# Fitting a helical minibinder to a glycerol dehydratase reactivase subunit

This site asks a binder to cover a patch of leucine, isoleucine and aromatic side chains while accommodating the charges and exposed loop backbone around it. Burying nonpolar surface is generally favorable, but polar groups that lose their water need new partners. The target is a Fusobacterium protein of the glycerol dehydratase reactivase beta/small subunit family, and the binder is an 82-residue miniprotein that meets it with two helices.

Target sequence: MDEFIGIHIHINKKIASNSVIKSIFWGIEEEGIPYKTYEIEEGNSDSLGYEASKISRLGVGIGVDDNYITLYYEKLNLGEALFKYKTLSKENILRSLGKNAARLIKGEPFTIPKD

Starting binder: MSKKKKDDSEEKRREKREDAMATYQSISYIMKLIFAELQSLEDADEDEARKSRRALKQDVRQLKKTFDEFLELLEELLEEAQ

Backbone model:
Amino acid sequence: MDEFIGIHIHINKKIASNSVIKSIFWGIEEEGIPYKTYEIEEGNSDSLGYEASKISRLGVGIGVDDNYITLYYEKLNLGEALFKYKTLSKENILRSLGKNAARLIKGEPFTIPKD
Amino acid sequence: MSKKKKDDSEEKRREKREDAMATYQSISYIMKLIFAELQSLEDADEDEARKSRRALKQDVRQLKKTFDEFLELLEELLEEAQ
């Protein structure tokens, strides 16, 4: 039984680069919310983020694959990610997804990346 | 120096417009969350309804803050256009 309380990050095990993951972590850490990563054998960013949000006790999940990163809230439908960006986006965009996952939990205004 | 002064003013106006557009986008995301909570209330049991009402209260508070910020940015842009 998973006793963790925080943001769940589901990462496709086949992801080619870990620099994306670090950018997301920095965004969350700036906001002071705990997070935990899980490497998953199969799934695209939408299915990964959706499932993460359903398992998270706080209802906030992030999905990562080679193409996209997604942020889901537990009550959003599959395919209706709150935020979705290309994995090969600039660092500030990737960081903003992590930051906004935390802000979703805290109820604070979202930071929309410029550019 | 005149060119640098002019560039700084235009940079600040551009940044304010970008901030207004970003705040507008943030409002749209909050509205999506509110809609999800309202839909959840349709068939919620008592525990689910209480959780949704709490989340909705948080969303409404967030929306008020963000909308006030948006309006302030717009008013400042209008004043600078005079």
């Amino acid at each position: 039984m998973d006793e963790f309380i925080g943001i769940h990050i589901h990462i496709n095990k086949k992801i080619a680069s870990n620099s994306v993951i670090k950018s997301i972590f920095w965004g969350i850490e700036e906001e002071g919310i705990p997070y935990k990563t899980y490497e998953i054998e199969e799934g695209n960013s939408d299915s990964l983020g959706y499932e993460a949000s359903k398992i998270s006790r706080l209802g906030v999940g992030i999905g990562v694959d080679d193409n996209y990163i997604t942020l889901y809230y537990e009550k959003l439908n599959l395919g209706e990610a709150l935020f979705k960006y290309k994995t090969l986006s600039k660092e500030n965009i990737l960081r903003s997804l992590g930051k906004n996952a935390a802000r979703l939990i805290k109820g604070e205004p979202f930071t929309i990346p410029k550019d | 120096m005149s060119k640098k002064k002019k560039d700084d003013s235009e940079e600040k106006r551009r940044e304010k417009r970008e901030d207004a557009m970003a705040t507008y986008q943030s409002i749209s995301y909050i509205m999506k969350l509110i809609f999800a909570e309202l839909q959840s209330l349709e068939d919620a049991d008592e525990d689910e309804a209480r959780k949704s009402r709490r989340a909705l209260k948080q969303d409404v508070r967030q929306l008020k803050k963000t909308f006030d910020e948006f309006l302030e940015l717009l008013e400042e842009l209008l004043e600078e256009a005079q």

All structures here are computed, so every effect on binding is a prediction and not a measurement. Each trial mutates the reference, meaning the best design so far, and is compared with it. Mutated positions always belong to the binder.

## Helix 1 beside target Y73 and K75

Trial 1 changes E to H at position 37, where the glutamate hydrogen-bonds to target Y73, forms a salt bridge with target K75 and rests against both. The mutation is predicted to weaken binding. Histidine keeps the Y73 contacts but loses K75, which also lets go of binder S52 and pairs with binder E48. A largely uncharged ring may fit this polar cluster poorly.

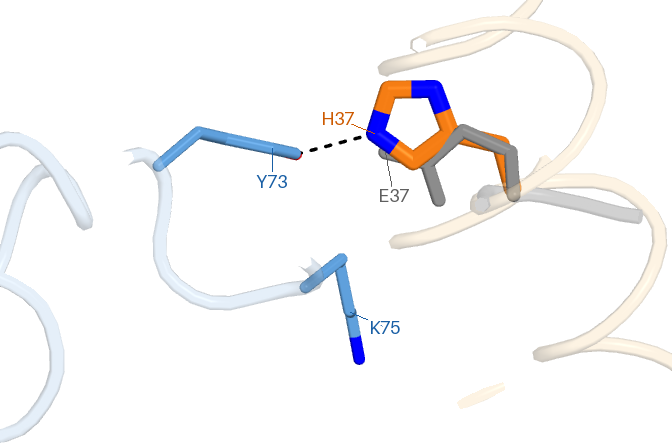
E to H at position 37 beside target Y73 and K75, with the old side chain gray, the new one orange and target residues blue. In every panel, a dashed line is a polar contact in that particular model; the text goes by what most predictions agree on, which may be fewer bonds.

Trial 2 changes A to I at position 36, which lies against target K75. The predicted effect is neutral, and the starting design remains the reference. Isoleucine also reaches target L76, and helix 2 gains contacts with the target's loop, but binder L33 and Q58 lose target L104. These gains and losses may cancel.

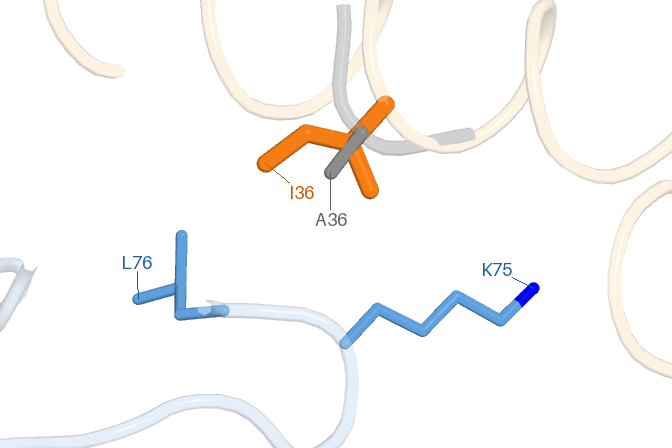
A to I at position 36, with target K75 and L76.

## The hydrophobic patch around target L82 and F83

Trial 3 combines Y to V at position 29 with A to L at position 55. The tyrosine covers target L82, F83, F110 and I112, while the alanine only grazes target Y73. Together they are predicted to be harmful. Valine gives up I112, leucine adds no real packing, and binder Q58 loses its hydrogen bond to the target backbone. Valine may be too short for the patch, though either mutation could be responsible.

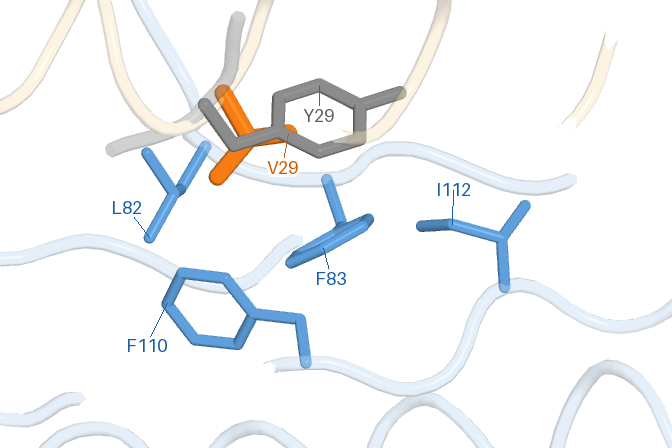
Y to V at position 29, with target L82, F83, F110 and I112.

Trial 4 replaces the same patch-covering tyrosine alone, with Y to L at position 29. This is predicted to strengthen binding, and the variant becomes the reference. Leucine touches only target L82 and F83, while binder K65 gains a salt bridge with target E108. Leucine reaches farther than valine, is less bulky than tyrosine and favors a helix, so it may seat the binder more comfortably.

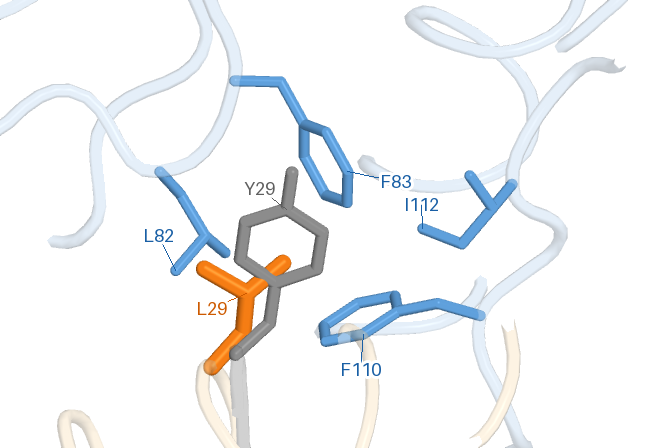
Y to L at position 29, with target L82, F83, F110 and I112.

Trial 5 changes L to F at position 29, L to M at position 33, Q to K at position 58 and K to H at position 65. Between them, the leucines contact target Y73, L82, F83, L104 and F110. The glutamine bonds to the backbone of target I105, and the lysine meets target E108 and P109. The set is predicted to be strongly deleterious. No reliable bound arrangement emerges, so disruption of both patch and loop contacts is only a guess.

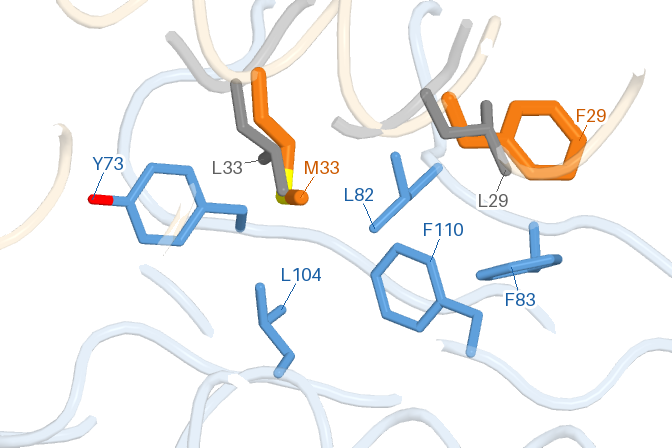
L to M at position 33 and L to F at position 29, with target Y73, L82, F83, L104 and F110.

## The target segment from R103 to K114

Trial 6 changes E to I at position 15, which just brushes target K114. The mutation is predicted to be harmless but is not kept. Isoleucine stays equally marginal, probably because this position lies at the edge of the interface.

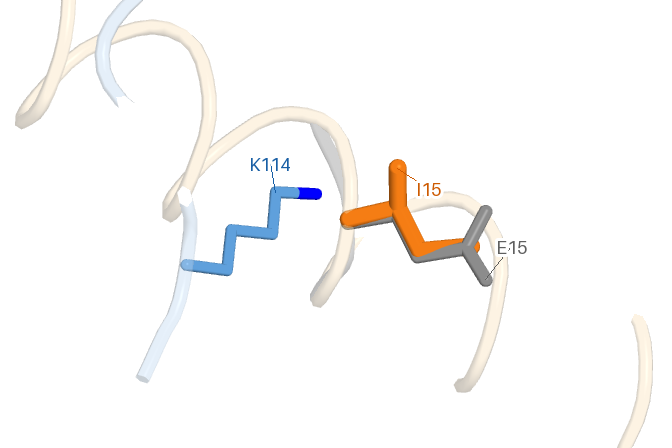
E to I at position 15, with target K114.

Trial 7 changes A to W at position 22, K to N at position 51, Q to D at position 58 and T to L at position 66. In that order, the old residues touch target I112, pair with target E74, bond to the backbone of target I105 and skim target P109. Binding is predicted to weaken sharply. The binder cannot be placed with confidence, leaving crowding by tryptophan and loss of the salt bridge as untested explanations.

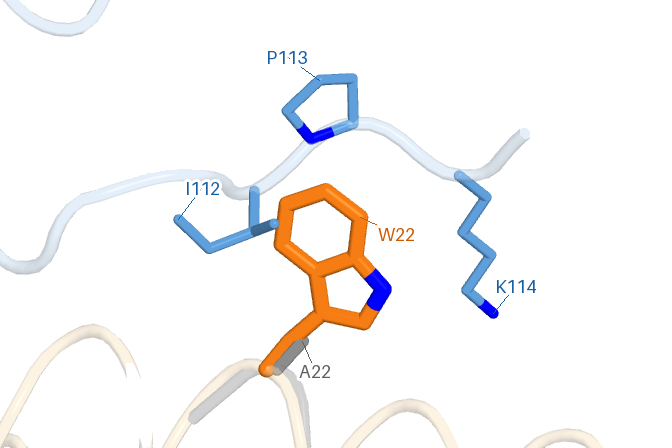
A to W at position 22, overlaid on the reference pose, with target I112, P113 and K114.

Trial 8 changes M to S at position 1, S to G at position 26, K to R at position 51 and Q to R at position 62. The methionine has no lasting contact, the serine touches target F110, and the lysine pairs with target E74. The glutamine lies against target G107, E108 and F110 and bonds to the E108 backbone. The combination is predicted to be beneficial, and all four mutations enter the reference.

Binder R62 now hydrogen-bonds to the backbones of target R103, L104 and E108 and packs along the loop. Binder R51 keeps the salt bridge and adds a bond to the backbone of target R57, while G26 makes little contact. Arginine can donate hydrogen bonds to several carbonyls where a target helix ends, which may help, although no mutation is isolated here.

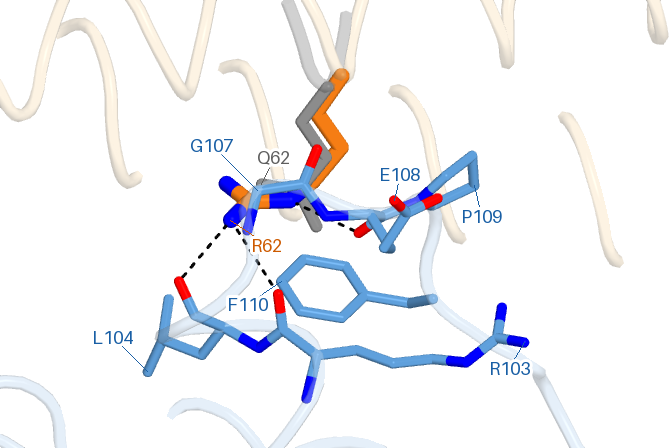
Q to R at position 62, with target R103, L104 and G107 through F110.

Trial 9 pairs A to R at position 22, which touches target I112, with R to N at position 62, the center of that backbone network. The pair is predicted to be neutral, so the reference stands. Asparagine retains only target G107 and E108. The new arginine sits near the like charge of target K114, which loses its salt bridge to binder D19. The contacts do not explain why this costs so little.

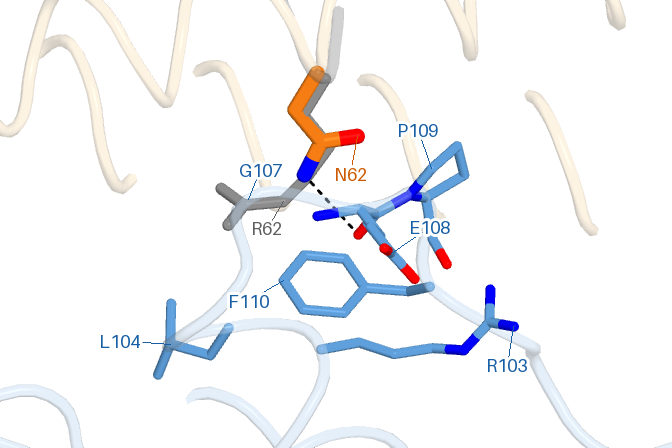
R to N at position 62, with target R103, L104 and G107 through F110.

## The polar flanks of the patch

Trial 10 changes E to Y at position 37, where glutamate links target Y73 and K75. The prediction is that this weakens binding. Tyrosine loses Y73 and scarcely meets K75, suggesting that a large ring cannot place its polar group where this spot needs one.

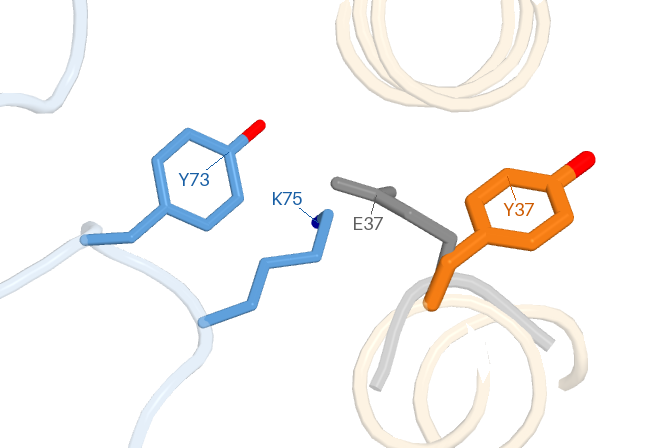
E to Y at position 37, with target Y73 and K75.

Trial 11 changes Q to T at position 25, G to I at position 26, E to Y at position 37 and R to E at position 62. The first two graze target I112, the glycine also skims target F110, and the others hold the Y73–K75 pair and the helix-end backbone of the target. The set is predicted to be very harmful, and modeling finds no convincing complex. The tyrosine is already unfavorable alone, and a glutamate facing backbone carbonyls may add to the damage.

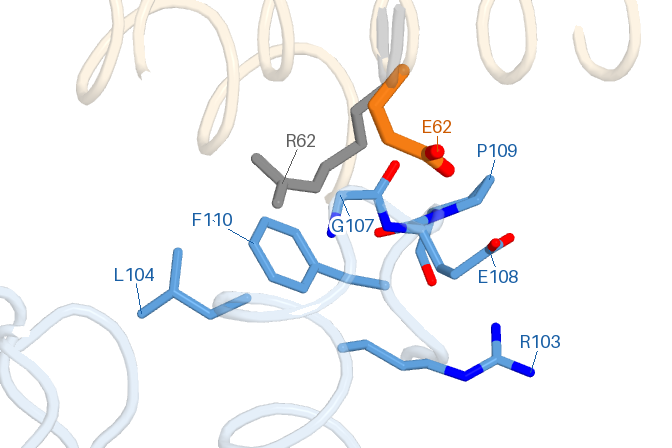
R to E at position 62, overlaid on the reference pose, with target R103, L104 and G107 through F110.

Trial 12 changes E to A at position 18, which has no persistent target partner. Predicted binding is essentially unchanged, and the glutamate stays. Alanine only just reaches target K114, so the position probably contributes little.

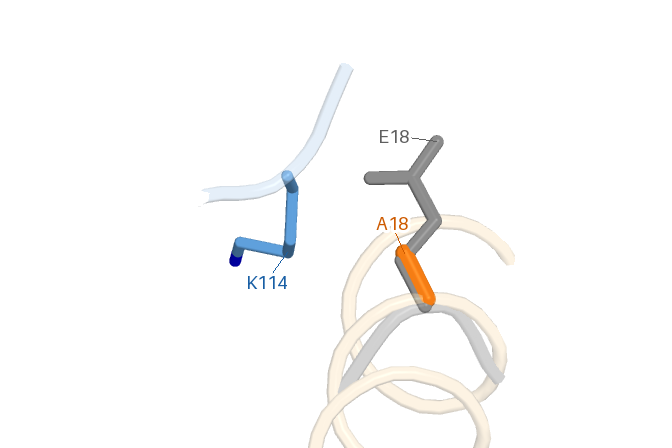
E to A at position 18, with target K114.

Trial 13 combines E to N at position 37, the partner of target Y73 and K75, with R to K at position 61, which bonds to the backbone of target K106. The variant is predicted to be neutral and is not adopted. Asparagine holds Y73 without the salt bridge, while lysine keeps the backbone bond, touches target G107 and pairs with target E108. Either a small polar residue suffices at position 37, or the lysine compensates.

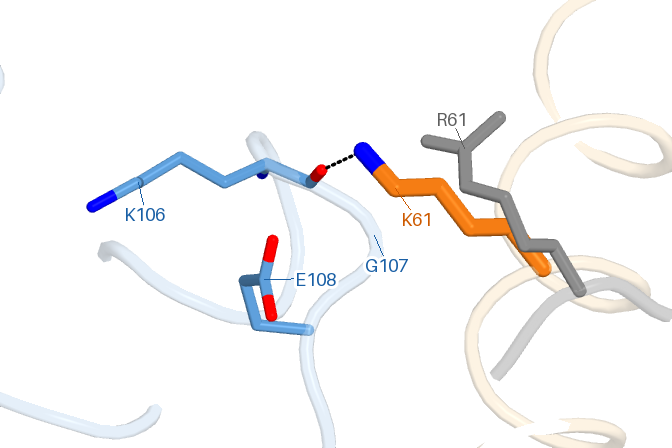
R to K at position 61, with target K106, G107 and E108.

## The target's G107 loop and K75 edge

Trial 14 changes I to T at position 30, which packs against target F110, and Q to L at position 58, which touches target G107 and bonds to the backbone of target I105. The pair is predicted to be helpful and is carried forward. Threonine hardly contacts F110, leucine keeps only G107, and binder R62 gains a backbone-to-backbone hydrogen bond with G107. Helix 2 may settle closer to the loop, through either mutation or both.

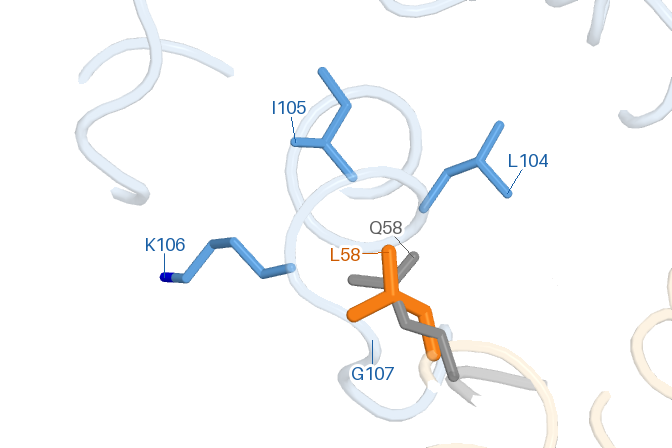
Q to L at position 58, with target L104, I105, K106 and G107.

Trial 15 changes E to F at position 37, S to R at position 52, R to H at position 62 and E to L at position 69. Binder E37 and S52 both engage target K75, E37 also bonds to target Y73, R62 grips the target backbone, and E69 skims target P109. These mutations are predicted to weaken binding greatly. No dependable pose results, but disturbing both polar networks together is a plausible cause.

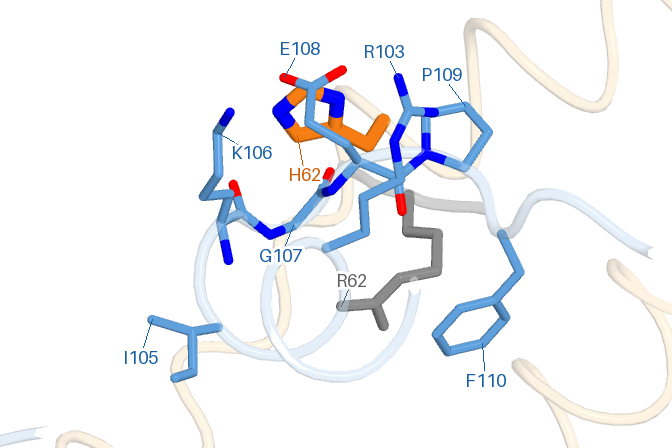
R to H at position 62, overlaid on the reference pose, with target R103 and I105 through F110.

Trial 16 changes T to S at position 66, at the fringe of target P109. The predicted effect is neutral, and threonine remains. Serine makes the same faint contact, so the methyl group appears dispensable.

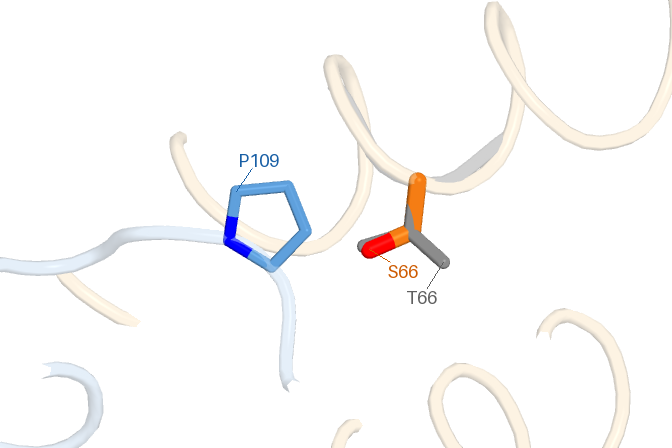
T to S at position 66, with target P109.

Trial 17 changes S to A at position 40, which rests on target K75. This is predicted to be harmless, without displacing the reference. Alanine preserves the packing, suggesting that the hydroxyl adds little.

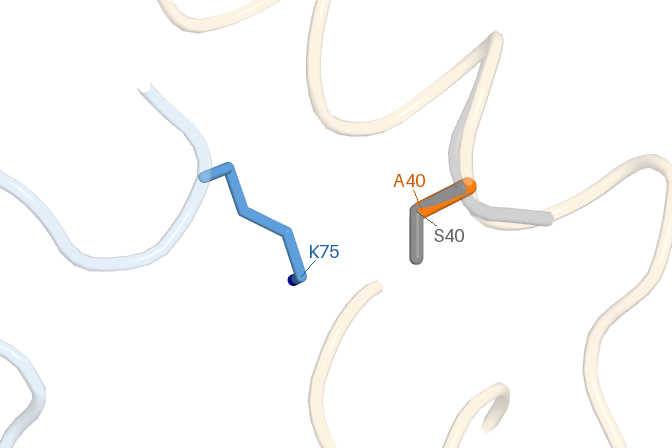
S to A at position 40, with target K75.

Trial 18 changes A to D at position 36, now only glancing off target K75, and K to M at position 65, which pairs with target E108 and lies on target P109. The combination is predicted to be highly deleterious. Methionine keeps only P109, and aspartate forms no salt bridge. Binder K32 gains one with target E80, but binder E37 and R61 lose theirs, and R62 loses its backbone bond to target G107. Eroded charge pairing on both flanks is the likely reason, though the two mutations are not separated.

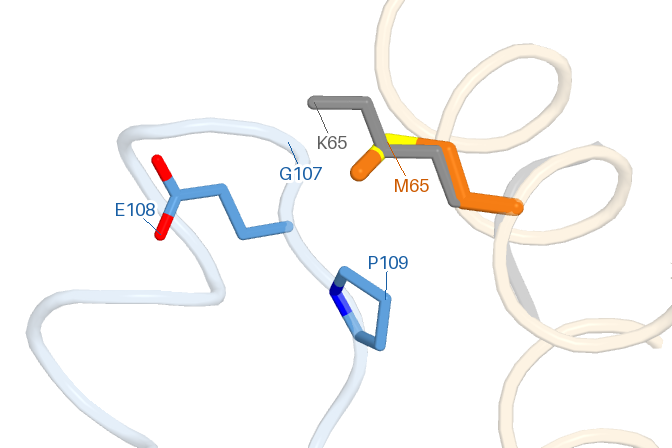
K to M at position 65, with target G107, E108 and P109.

## The whole interface

The best design is the reference from trial 14, which carries the mutations of trials 4, 8 and 14. It is predicted to bind far better than the starting design, with a confidently modeled interface.

Final binder: SSKKKKDDSEEKRREKREDAMATYQGISLTMKLIFAELQSLEDADEDEARRSRRALKLDVRRLKKTFDEFLELLEELLEEAQ

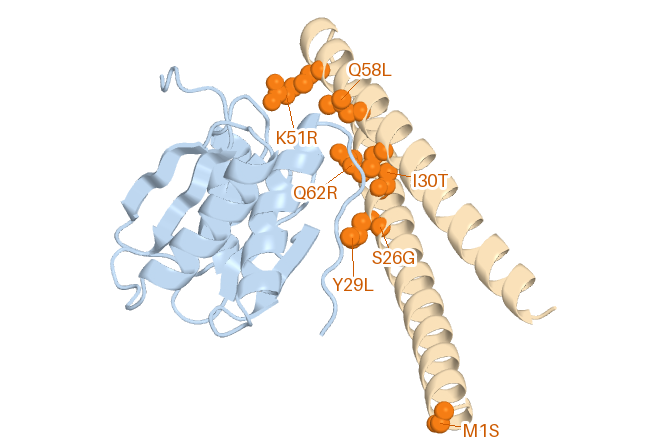
The final complex, with the target pale blue, the binder pale orange and side chains that differ from the start as orange spheres.

The predictions favor moderately sized aliphatic residues over the hydrophobic patch, with binder L29 and L33 covering target Y73, L82, F83, L104 and F110. Leucine at position 29 is the only predicted gain traced to a single mutation. Nearby, the favored design has small residues at positions 22, 26 and 30.

On one flank, the models favor glutamate at position 37 for target Y73 and K75, supported by binder R51 and S52. On the other, they favor leucine at position 58 against target G107, a hydrogen-bond donor at position 62 for the exposed backbone, and positive residues at positions 61 and 65 beside target E108. Arginine makes the richest contacts at position 62, although asparagine is tolerated there, as at position 37, alongside a second mutation.

The predictions argue against aromatic rings at position 37 and, less specifically, against combinations that disturb several anchoring contacts at once. The single mutations tried at positions 15, 18, 36, 40 and 66 offer no clear predicted gain.